Editing a nanobody against a bacterial polymerase beta nucleotidyltransferase domain-containing protein

Target sequence: MTSTIPTQAPQRFGLPEAAIGAIQLVMAAHPEVERAILYGSRAIGRQRPASDIDLTLIGAAITPGTMARIEAELDDLLLPWMIDLSRLADLSHPPLREHIERVGVVLYGREPSPAGTP

Starting nanobody, numbered sequentially along the chain rather than by an antibody scheme: QVQLQESGGGLVQAGGSLRLSCAASGRTSDIKAFGWFRQAPGTEREFVAAISWEDGSTYYADSVKGRFTISIDKAKNTVYLQMNSLKPEDTAVYYCAALEMIIRGYHSAYWGQGTQVTVSS

A model of the two together, with the target as the first chain:
């Protein structure tokens, strides 16, 4: 509760920076994840305080096991917001895919490695 | 490159306290967040706490909220984890992590080698 006085900057996506950082660190712990894309109301700045966090993951090596581990880790954060997690490759609904392509914000992107990370 | 060095682990009785430190060195100018993770034998790595470099805001896993405090000293590029009211369930190797933002939303994560915390009953 007793936070230091902030710089008066608005919260990105209506989220505390520490929550964003926690999500990003969870993604970083899974090498299979190349990108996590935030979409929906928080990506376009129309969120309500209780709005879901809509995330979709990109990565050719992501398996159902990867998704299950990430979902469990995000659940363990016990954020006050629902996280709607998907893999982009599994989304087939055209209006949703168009929305993500038009408004999605890269919340986490793994630095591209030189060909063949050792 | 960023190197992370943890210290402060050890053996402590239940109910006791420890303070972990993690010093970052190298090219640290673009670090955006620090965090602590832990891993007990035979389990998956578990998030413990995170702190934003920019505004100092913090977030904790529910299992440690109220008992652990993450903080930073920007002048020393050091993050701390004050662990109070320790329980045997807190026994784990604790890893410091740093998240660097590079360009246009790309990130690199750096991890320390870990420090052992053992809480005896």
């Amino acid at each position: 509760m007793t936070s230091t006085i902030p710089t008066q900057a608005p919260q990105r996506f209506g989220l505390p920076e520490a929550a964003i950082g926690a999500i990003q660190l969870v993604m970083a712990a899974h090498p299979e994840v190349e990108r996590a894309i935030l979409y929906g109301s928080r990506a376009i700045g129309r969120q309500r305080p209780a709005s879901d966090i809509d995330l979709t993951l990109i990565g050719a090596a992501i398996t159902p096991g990867t998704m299950a581990r990430i979902e469990a880790e995000l659940d363990d954060l016990l954020l006050p917001w629902m996280i709607d997690l998907s893999r982009l490759a599994d989304l087939s609904h055209p209006p949703l895919r168009e929305h993500i392509e038009r408004v999605g914000v890269v919340l986490y992107g793994r630095e591209p490695s030189p060909a063949g990370t050792p | 490159q960023v190197q992370l060095q943890e210290s402060g682990g050890g053996l402590v009785q239940a109910g006791g306290s420890l303070r972990l430190s993690c010093a970052a060195s190298g090219r640290t100018s673009d670090i955006k967040a620090f965090g602590w993770f832990r891993q007990a034998p035979g389990t998956e790595r578990e998030f413990v706490a995170a702190i934003s470099w920019e505004d100092g805001s913090t977030y904790y896993a529910d299992s440690v909220k109220g008992r652990f405090t993450i903080s930073i000293d920007k002048a020393k590029n050091t993050v701390y984890l004050q662990m109070n009211s320790l329980k045997p369930e807190d026994t784990a190797v604790y890893y410091c992590a740093a998240l660097e933002m590079i360009i246009r939303g790309y990130h690199s994560a750096y991890w320390g080698q870990g420090t052992q915390v053992t809480v005896s009953s």

All structures and effects described here came from calculation, and none was measured in an experiment.

1. The first candidate changed serine 108 to arginine in the binder's CDR3, and the predicted effect was positive. Ser108 had made a hydrogen bond to Glu111, in a loop of the target, and the arginine formed a salt bridge with the same residue. Pairing the carboxylate with a full positive charge probably accounted for the gain. This candidate became the current lead.

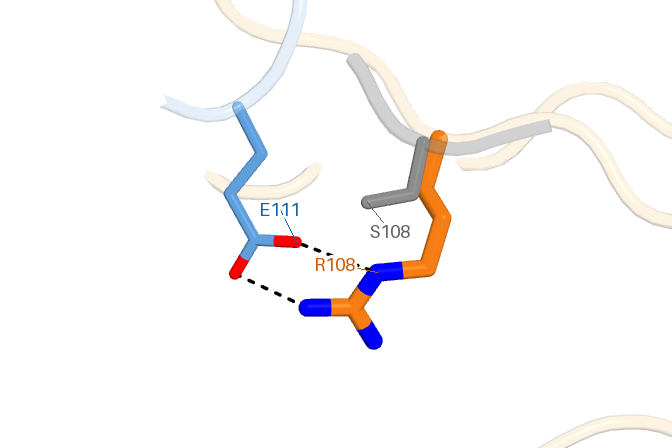
Serine 108 to arginine beside target Glu111, with the old side chain in gray, the new one in orange and the target in blue. Only one of the repeated predictions is pictured each time, with dashes for its possible hydrogen bonds; the text follows the consensus of the predictions, so the two can differ.

2. Changing tyrosine 106 to tryptophan, also in CDR3, was disfavored by the calculation. The tyrosine had rested against target Gly109 and Pro112, and the larger indole reached Arg35, Arg110 and Glu111 as well. Elsewhere, binder Arg45 lost its hydrogen bond to the backbone of target Ala29. The bulkier ring may have gained its contacts at the expense of the overall fit. Tyr106 was retained.

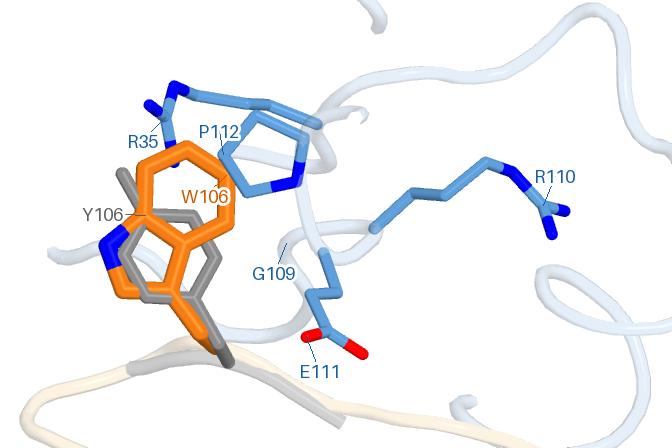
Tyrosine 106 to tryptophan, with target Arg35, Gly109, Arg110, Glu111 and Pro112.

3. An edit of isoleucine 51 to asparagine in CDR2 had essentially no predicted effect. Neither side chain made a lasting contact with the target, which probably explained why a polar group could replace a hydrophobic one with so little consequence at the interface. The current lead stayed as it was.

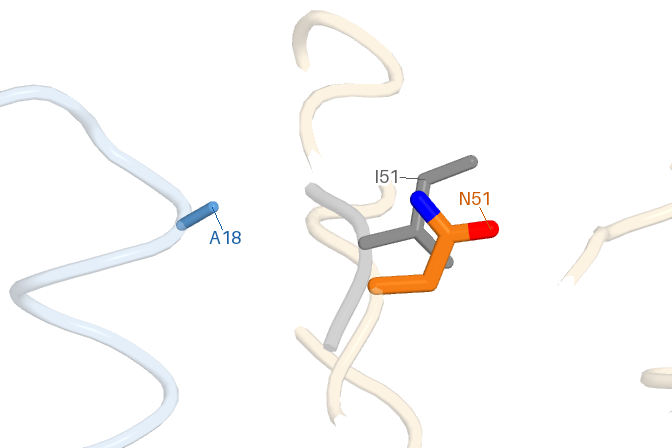
Isoleucine 51 to asparagine, shown with target Ala18.

4. The candidate that changed leucine 99 to lysine in CDR3 was expected to be a much weaker binder. Leu99 had lain against Gln24 and Leu25 on a target helix. With lysine, the calculation found no reliable binding arrangement, so no new contacts could be assigned. A charged amine was probably costly to bury against this partly hydrophobic surface, and the leucine was kept.

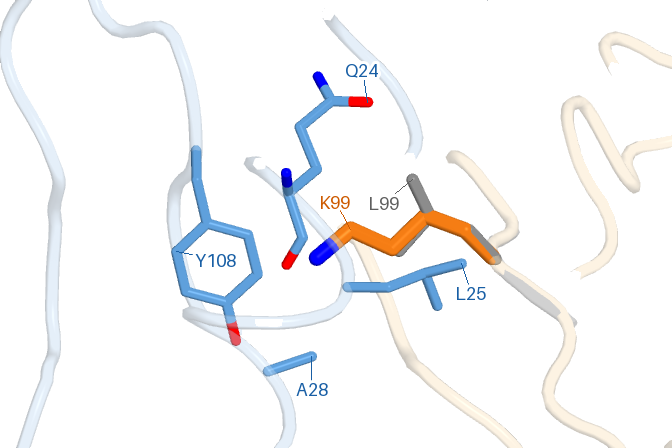
Leucine 99 to lysine, overlaid on the earlier design's pose, with target Gln24, Leu25, Ala28 and Tyr108.

5. For aspartate 55 to serine in CDR2, the predicted effect was negative. Asp55 had sat against Glu17 in a target helix, whereas the shorter serine only grazed it. Removing one of a pair of neighboring acids might have seemed helpful, but the lost contact, or some role of the aspartate in shaping its own loop, may have mattered more. The edit was dropped.

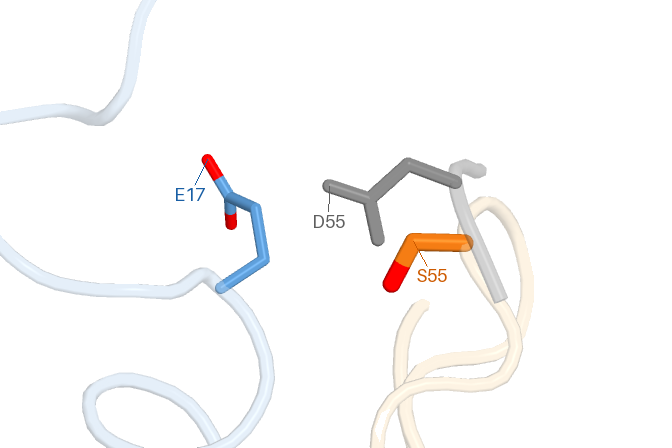
Aspartate 55 to serine beside target Glu17.

6. The calculation strongly disfavored glycine 35 to valine in CDR1. Gly35 had been in only marginal contact with target Leu25, and the valine candidate could not be placed on the target with confidence. The absence of a side chain may have been what let the target helix lie close, leaving no room for a branched residue. Gly35 stayed.

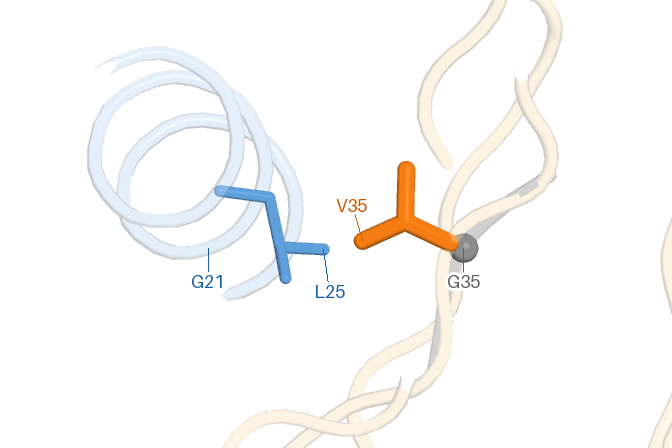
Glycine 35 to valine, overlaid on the earlier design's pose, with target Gly21 and Leu25.

7. Changing alanine 109 to leucine in CDR3 gave a candidate expected to bind more weakly. The alanine had just brushed Ala28 on the target helix, and the leucine settled against it, but the hydrogen bond from binder Arg45 to the backbone of target Ala29 disappeared. The added bulk may have nudged the helix away from the framework. The alanine was kept.

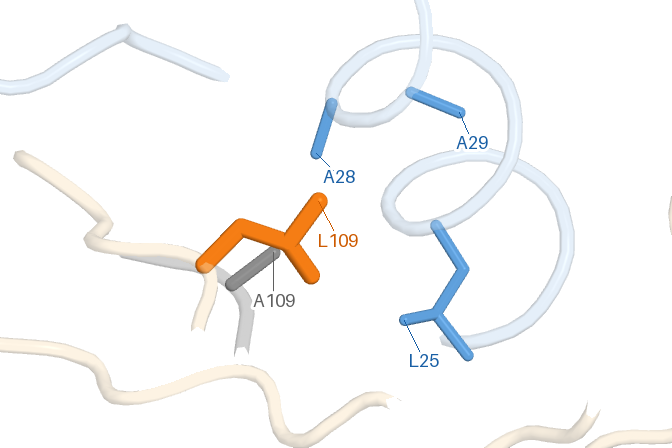
Alanine 109 to leucine, with target Leu25, Ala28 and Ala29.

8. Histidine 107 to tyrosine, in CDR3, was favored by the calculation. Like the histidine, the tyrosine formed a hydrogen bond to target Gln24, lay against target Tyr108 and paired its backbone with those of Gly109 and Glu111. It gave up a further hydrogen bond to the Gly109 backbone but added packing against Gln24. Its binder neighbors also gained contacts, Tyr106 with target Arg35 and Arg108 with target Glu111. The larger ring probably filled the space between the target's helix and strand better while remaining able to hydrogen bond. The current lead now carried Arg108 and Tyr107.

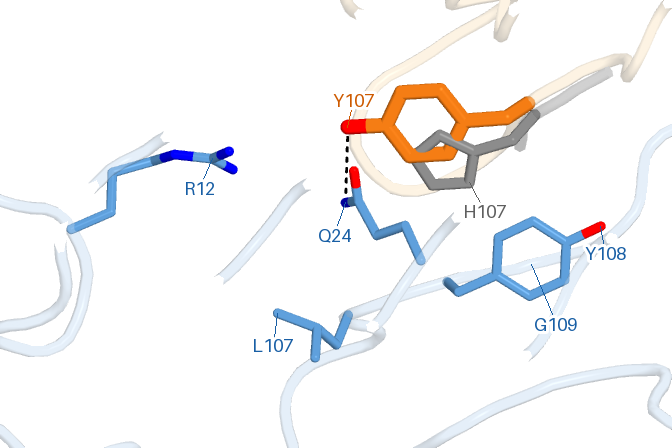
Histidine 107 to tyrosine, with target Arg12, Gln24, Leu107, Tyr108 and Gly109.

9. The edit of tyrosine 59 to alanine in CDR2 had a large positive predicted effect. Tyr59 had contacted target Ala18, Leu77 and Leu79 and made hydrogen bonds to the backbone from Leu77 to Leu79. Alanine kept only the Ala18 contact. Binder Arg45 also lost its packing on target Ala29, and binder Asp62 its packing on target Leu78. In exchange, framework Phe47 came to rest against target Val26 and Glu73, with a hydrogen bond from its backbone to Glu73. Despite its own contacts, the tyrosine may have propped the framework away from the target's helices. Ala59 joined the earlier edits in the current lead.

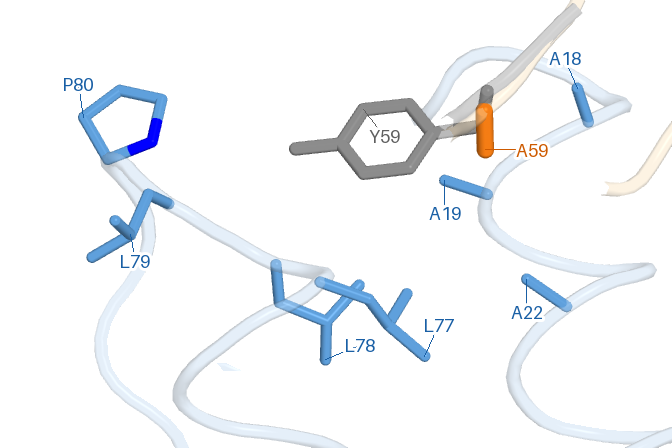
Tyrosine 59 to alanine, with target Ala18, Ala19, Ala22, Leu77, Leu78, Leu79 and Pro80.

10. With tyrosine 106 changed to arginine in CDR3, the candidate was expected to be a far weaker binder. In the current lead, the tyrosine ring lay across Arg35, Val106 and Gly109 on the target's strands. The arginine candidate yielded no dependable model of the complex. Losing the flat ring and bringing a positive charge near Arg35 were both plausible causes. Tyr106 remained.

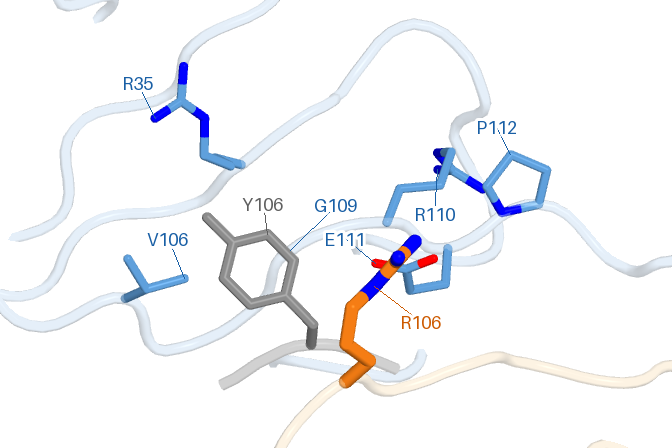
Tyrosine 106 to arginine, overlaid on the earlier design's pose, with target Arg35, Val106, Gly109, Arg110, Glu111 and Pro112.

11. The calculation was indifferent to changing serine 52 to alanine in CDR2. Alanine preserved the contact with target Glu17 and added Ala18, while binder Phe37 lost touch with target Val26 and binder Phe47 no longer packed against Glu73. These shifts may have offset one another, and the serine hydroxyl appeared dispensable. The current lead kept Ser52.

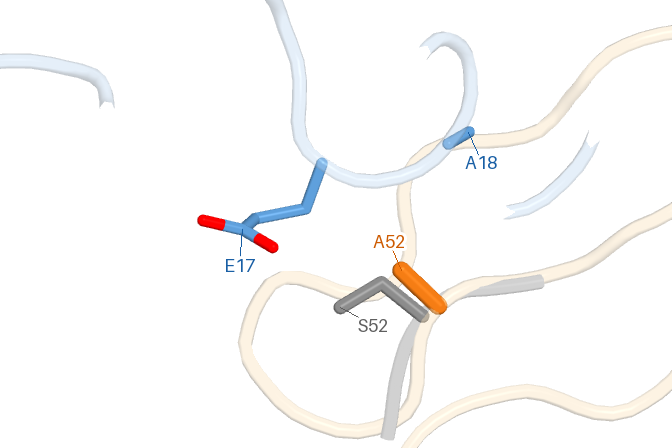
Serine 52 to alanine, with target Glu17 and Ala18.

12. The predicted effect of glycine 105 to aspartate in CDR3 was negative. The backbone hydrogen bond to target Gly109 survived, and the new side chain lay against target Val106, which binder Tyr106 ceased to contact. Farther away, binder Asp62 gained packing and backbone pairing with target Asp76. A carboxylate was probably a poor substitute for an aromatic ring beside the valine, and the loop may also have needed glycine's flexibility. The edit was not carried forward.

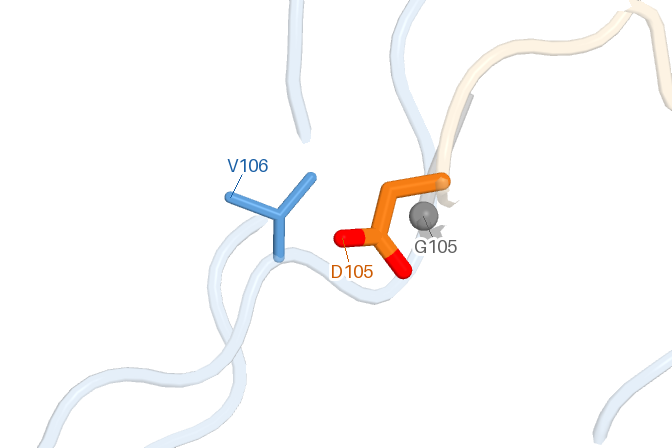
Glycine 105 to aspartate beside target Val106.

13. Aspartate 55 to tyrosine, in CDR2, was disfavored by the calculation. The ring maintained contact with target Glu17 and extended to Ala9 and Pro10, but framework Phe37 lost its contact with target Val26. Extra surface at the rim evidently did not make up for the aspartate. Since a smaller and a larger replacement had both fared worse, size alone seemed an unlikely explanation. Asp55 was retained.

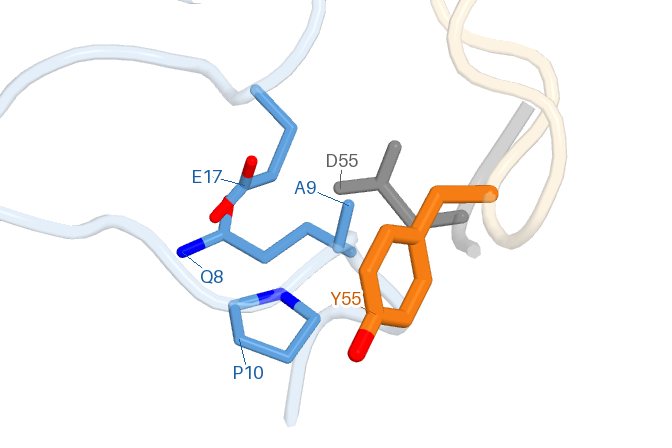
Aspartate 55 to tyrosine, with target Gln8, Ala9, Pro10 and Glu17.

14. Changing tyrosine 107 to leucine in CDR3 had a strongly negative predicted effect. Leucine still touched target Gln24 and Tyr108, and the backbone pairing held, but the hydrogen bond to Gln24 was gone. In the framework, Phe37 parted from target Val26 and Phe47 from target Glu73, although Asp62 gained contacts with target Asp76 and Leu78. Histidine and tyrosine had each offered a ring with a polar group, which suggested that hydrophobic bulk alone was not enough here. The current lead kept Tyr107.

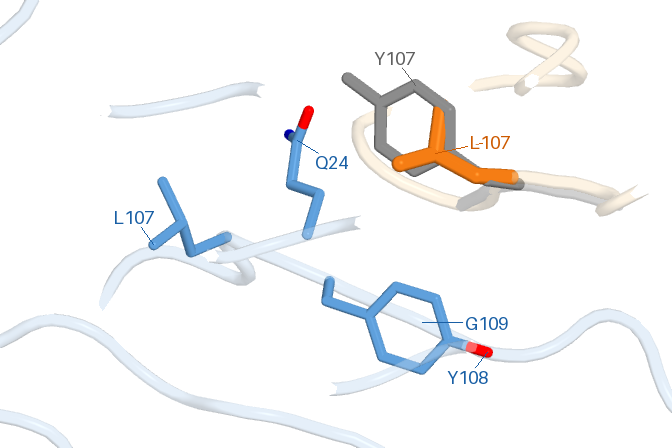
Tyrosine 107 to leucine, with target Gln24, Leu107, Tyr108 and Gly109.

15. The candidate that changed tyrosine 106 to phenylalanine in CDR3 was expected to bind about as well as the current lead. Phenylalanine covered the same target residues, Arg35, Val106 and Gly109, while binder Arg104 came near the like-charged target Arg12. Taken with the tryptophan and arginine results, this implied that a six-membered aromatic ring mattered and its hydroxyl added little. The tyrosine was left in place.

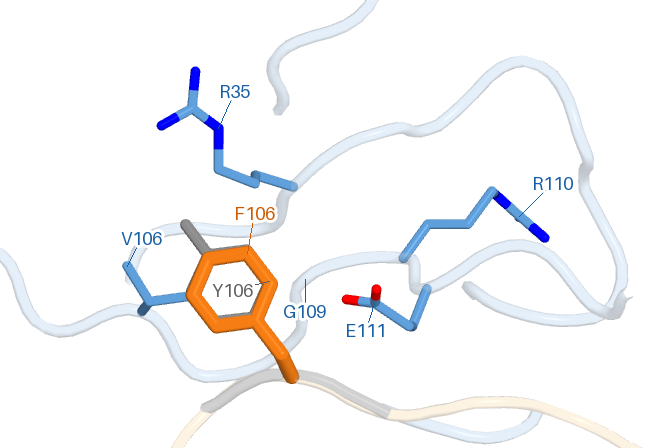
Tyrosine 106 to phenylalanine, with target Arg35, Val106, Gly109, Arg110 and Glu111.

16. Aspartate 55 to lysine, in CDR2, was strongly disfavored by the calculation. The lysine lay against target Glu17 but formed no salt bridge, despite the opposite charges. Binder Phe37 and Phe47 lost their packing on target Val26 and Glu73, respectively, and binder Asp62 altered its hydrogen bonding to target Asp76 and gained contact with Leu78. The local contacts did not explain so large a penalty. Aspartate often stabilizes turns, and such a role in CDR2 would fit the results with serine, tyrosine and lysine alike. The edit was discarded.

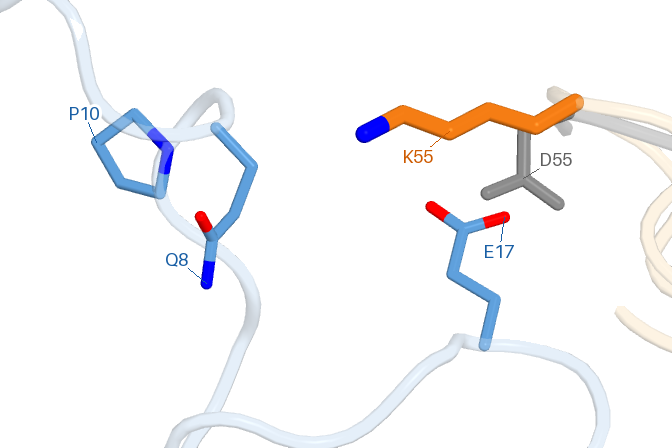
Aspartate 55 to lysine, with target Gln8, Pro10 and Glu17.

The best design overall was candidate 9, which combined serine 108 to arginine, histidine 107 to tyrosine and tyrosine 59 to alanine. It was expected to be a much stronger binder than the starting nanobody, and its interface was modelled with confidence.

Final sequence: QVQLQESGGGLVQAGGSLRLSCAASGRTSDIKAFGWFRQAPGTEREFVAAISWEDGSTAYADSVKGRFTISIDKAKNTVYLQMNSLKPEDTAVYYCAALEMIIRGYYRAYWGQGTQVTVSS

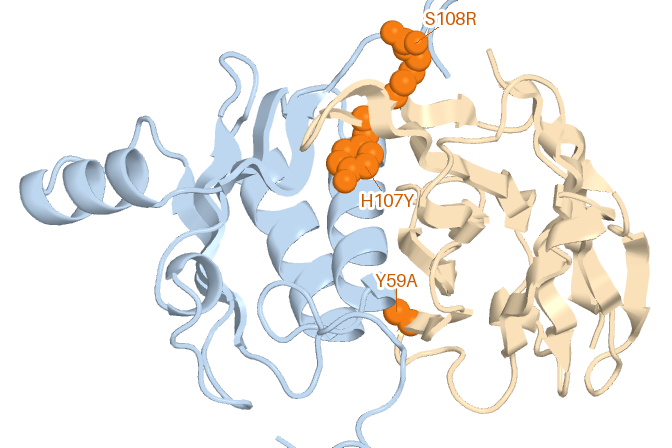
The whole final complex, with the target in pale blue, the binder in pale orange and the side chains that differ from the start as orange spheres.

Against this target, the predictions favored a binder that fitted closely over the helices while its CDR3 ran along the neighboring strand. On the helices, binder Phe37, Phe47, Leu99 and Trp111 covered a largely hydrophobic surface that included target Ala22, Leu25, Val26, Ala29 and Leu77, and binder Glu44 formed a salt bridge with target Arg69. This face was best served by leucine at binder position 99 and by small residues around it: glycine at 35, alanine at 109 and, above all, alanine at 59.

Along the strand, binder Gly105 and Tyr107 supplied backbone hydrogen bonds to target Gly109, with Tyr107 also pairing with Glu111. The predictions favored glycine at 105, tyrosine or phenylalanine at 106, and at 107 a ring able to hydrogen bond to target Gln24, preferably tyrosine. Arginine was preferred to serine at 108. In the final model it lay along the target loop from Glu111 to Pro114 and made a hydrogen bond to the Pro112 backbone, rather than the salt bridge seen at first. In CDR2, aspartate outperformed every replacement tried at 55, while 51 and 52 tolerated their edits.

The predictions argued against placing a charge at binder positions 99, 105 or 106, adding bulk at 35, 106 or 109, and using a purely aliphatic side chain at 107. Neither extra contacts nor an opposite charge nearby guaranteed a predicted gain, and the largest improvement came from removing a well-connected side chain.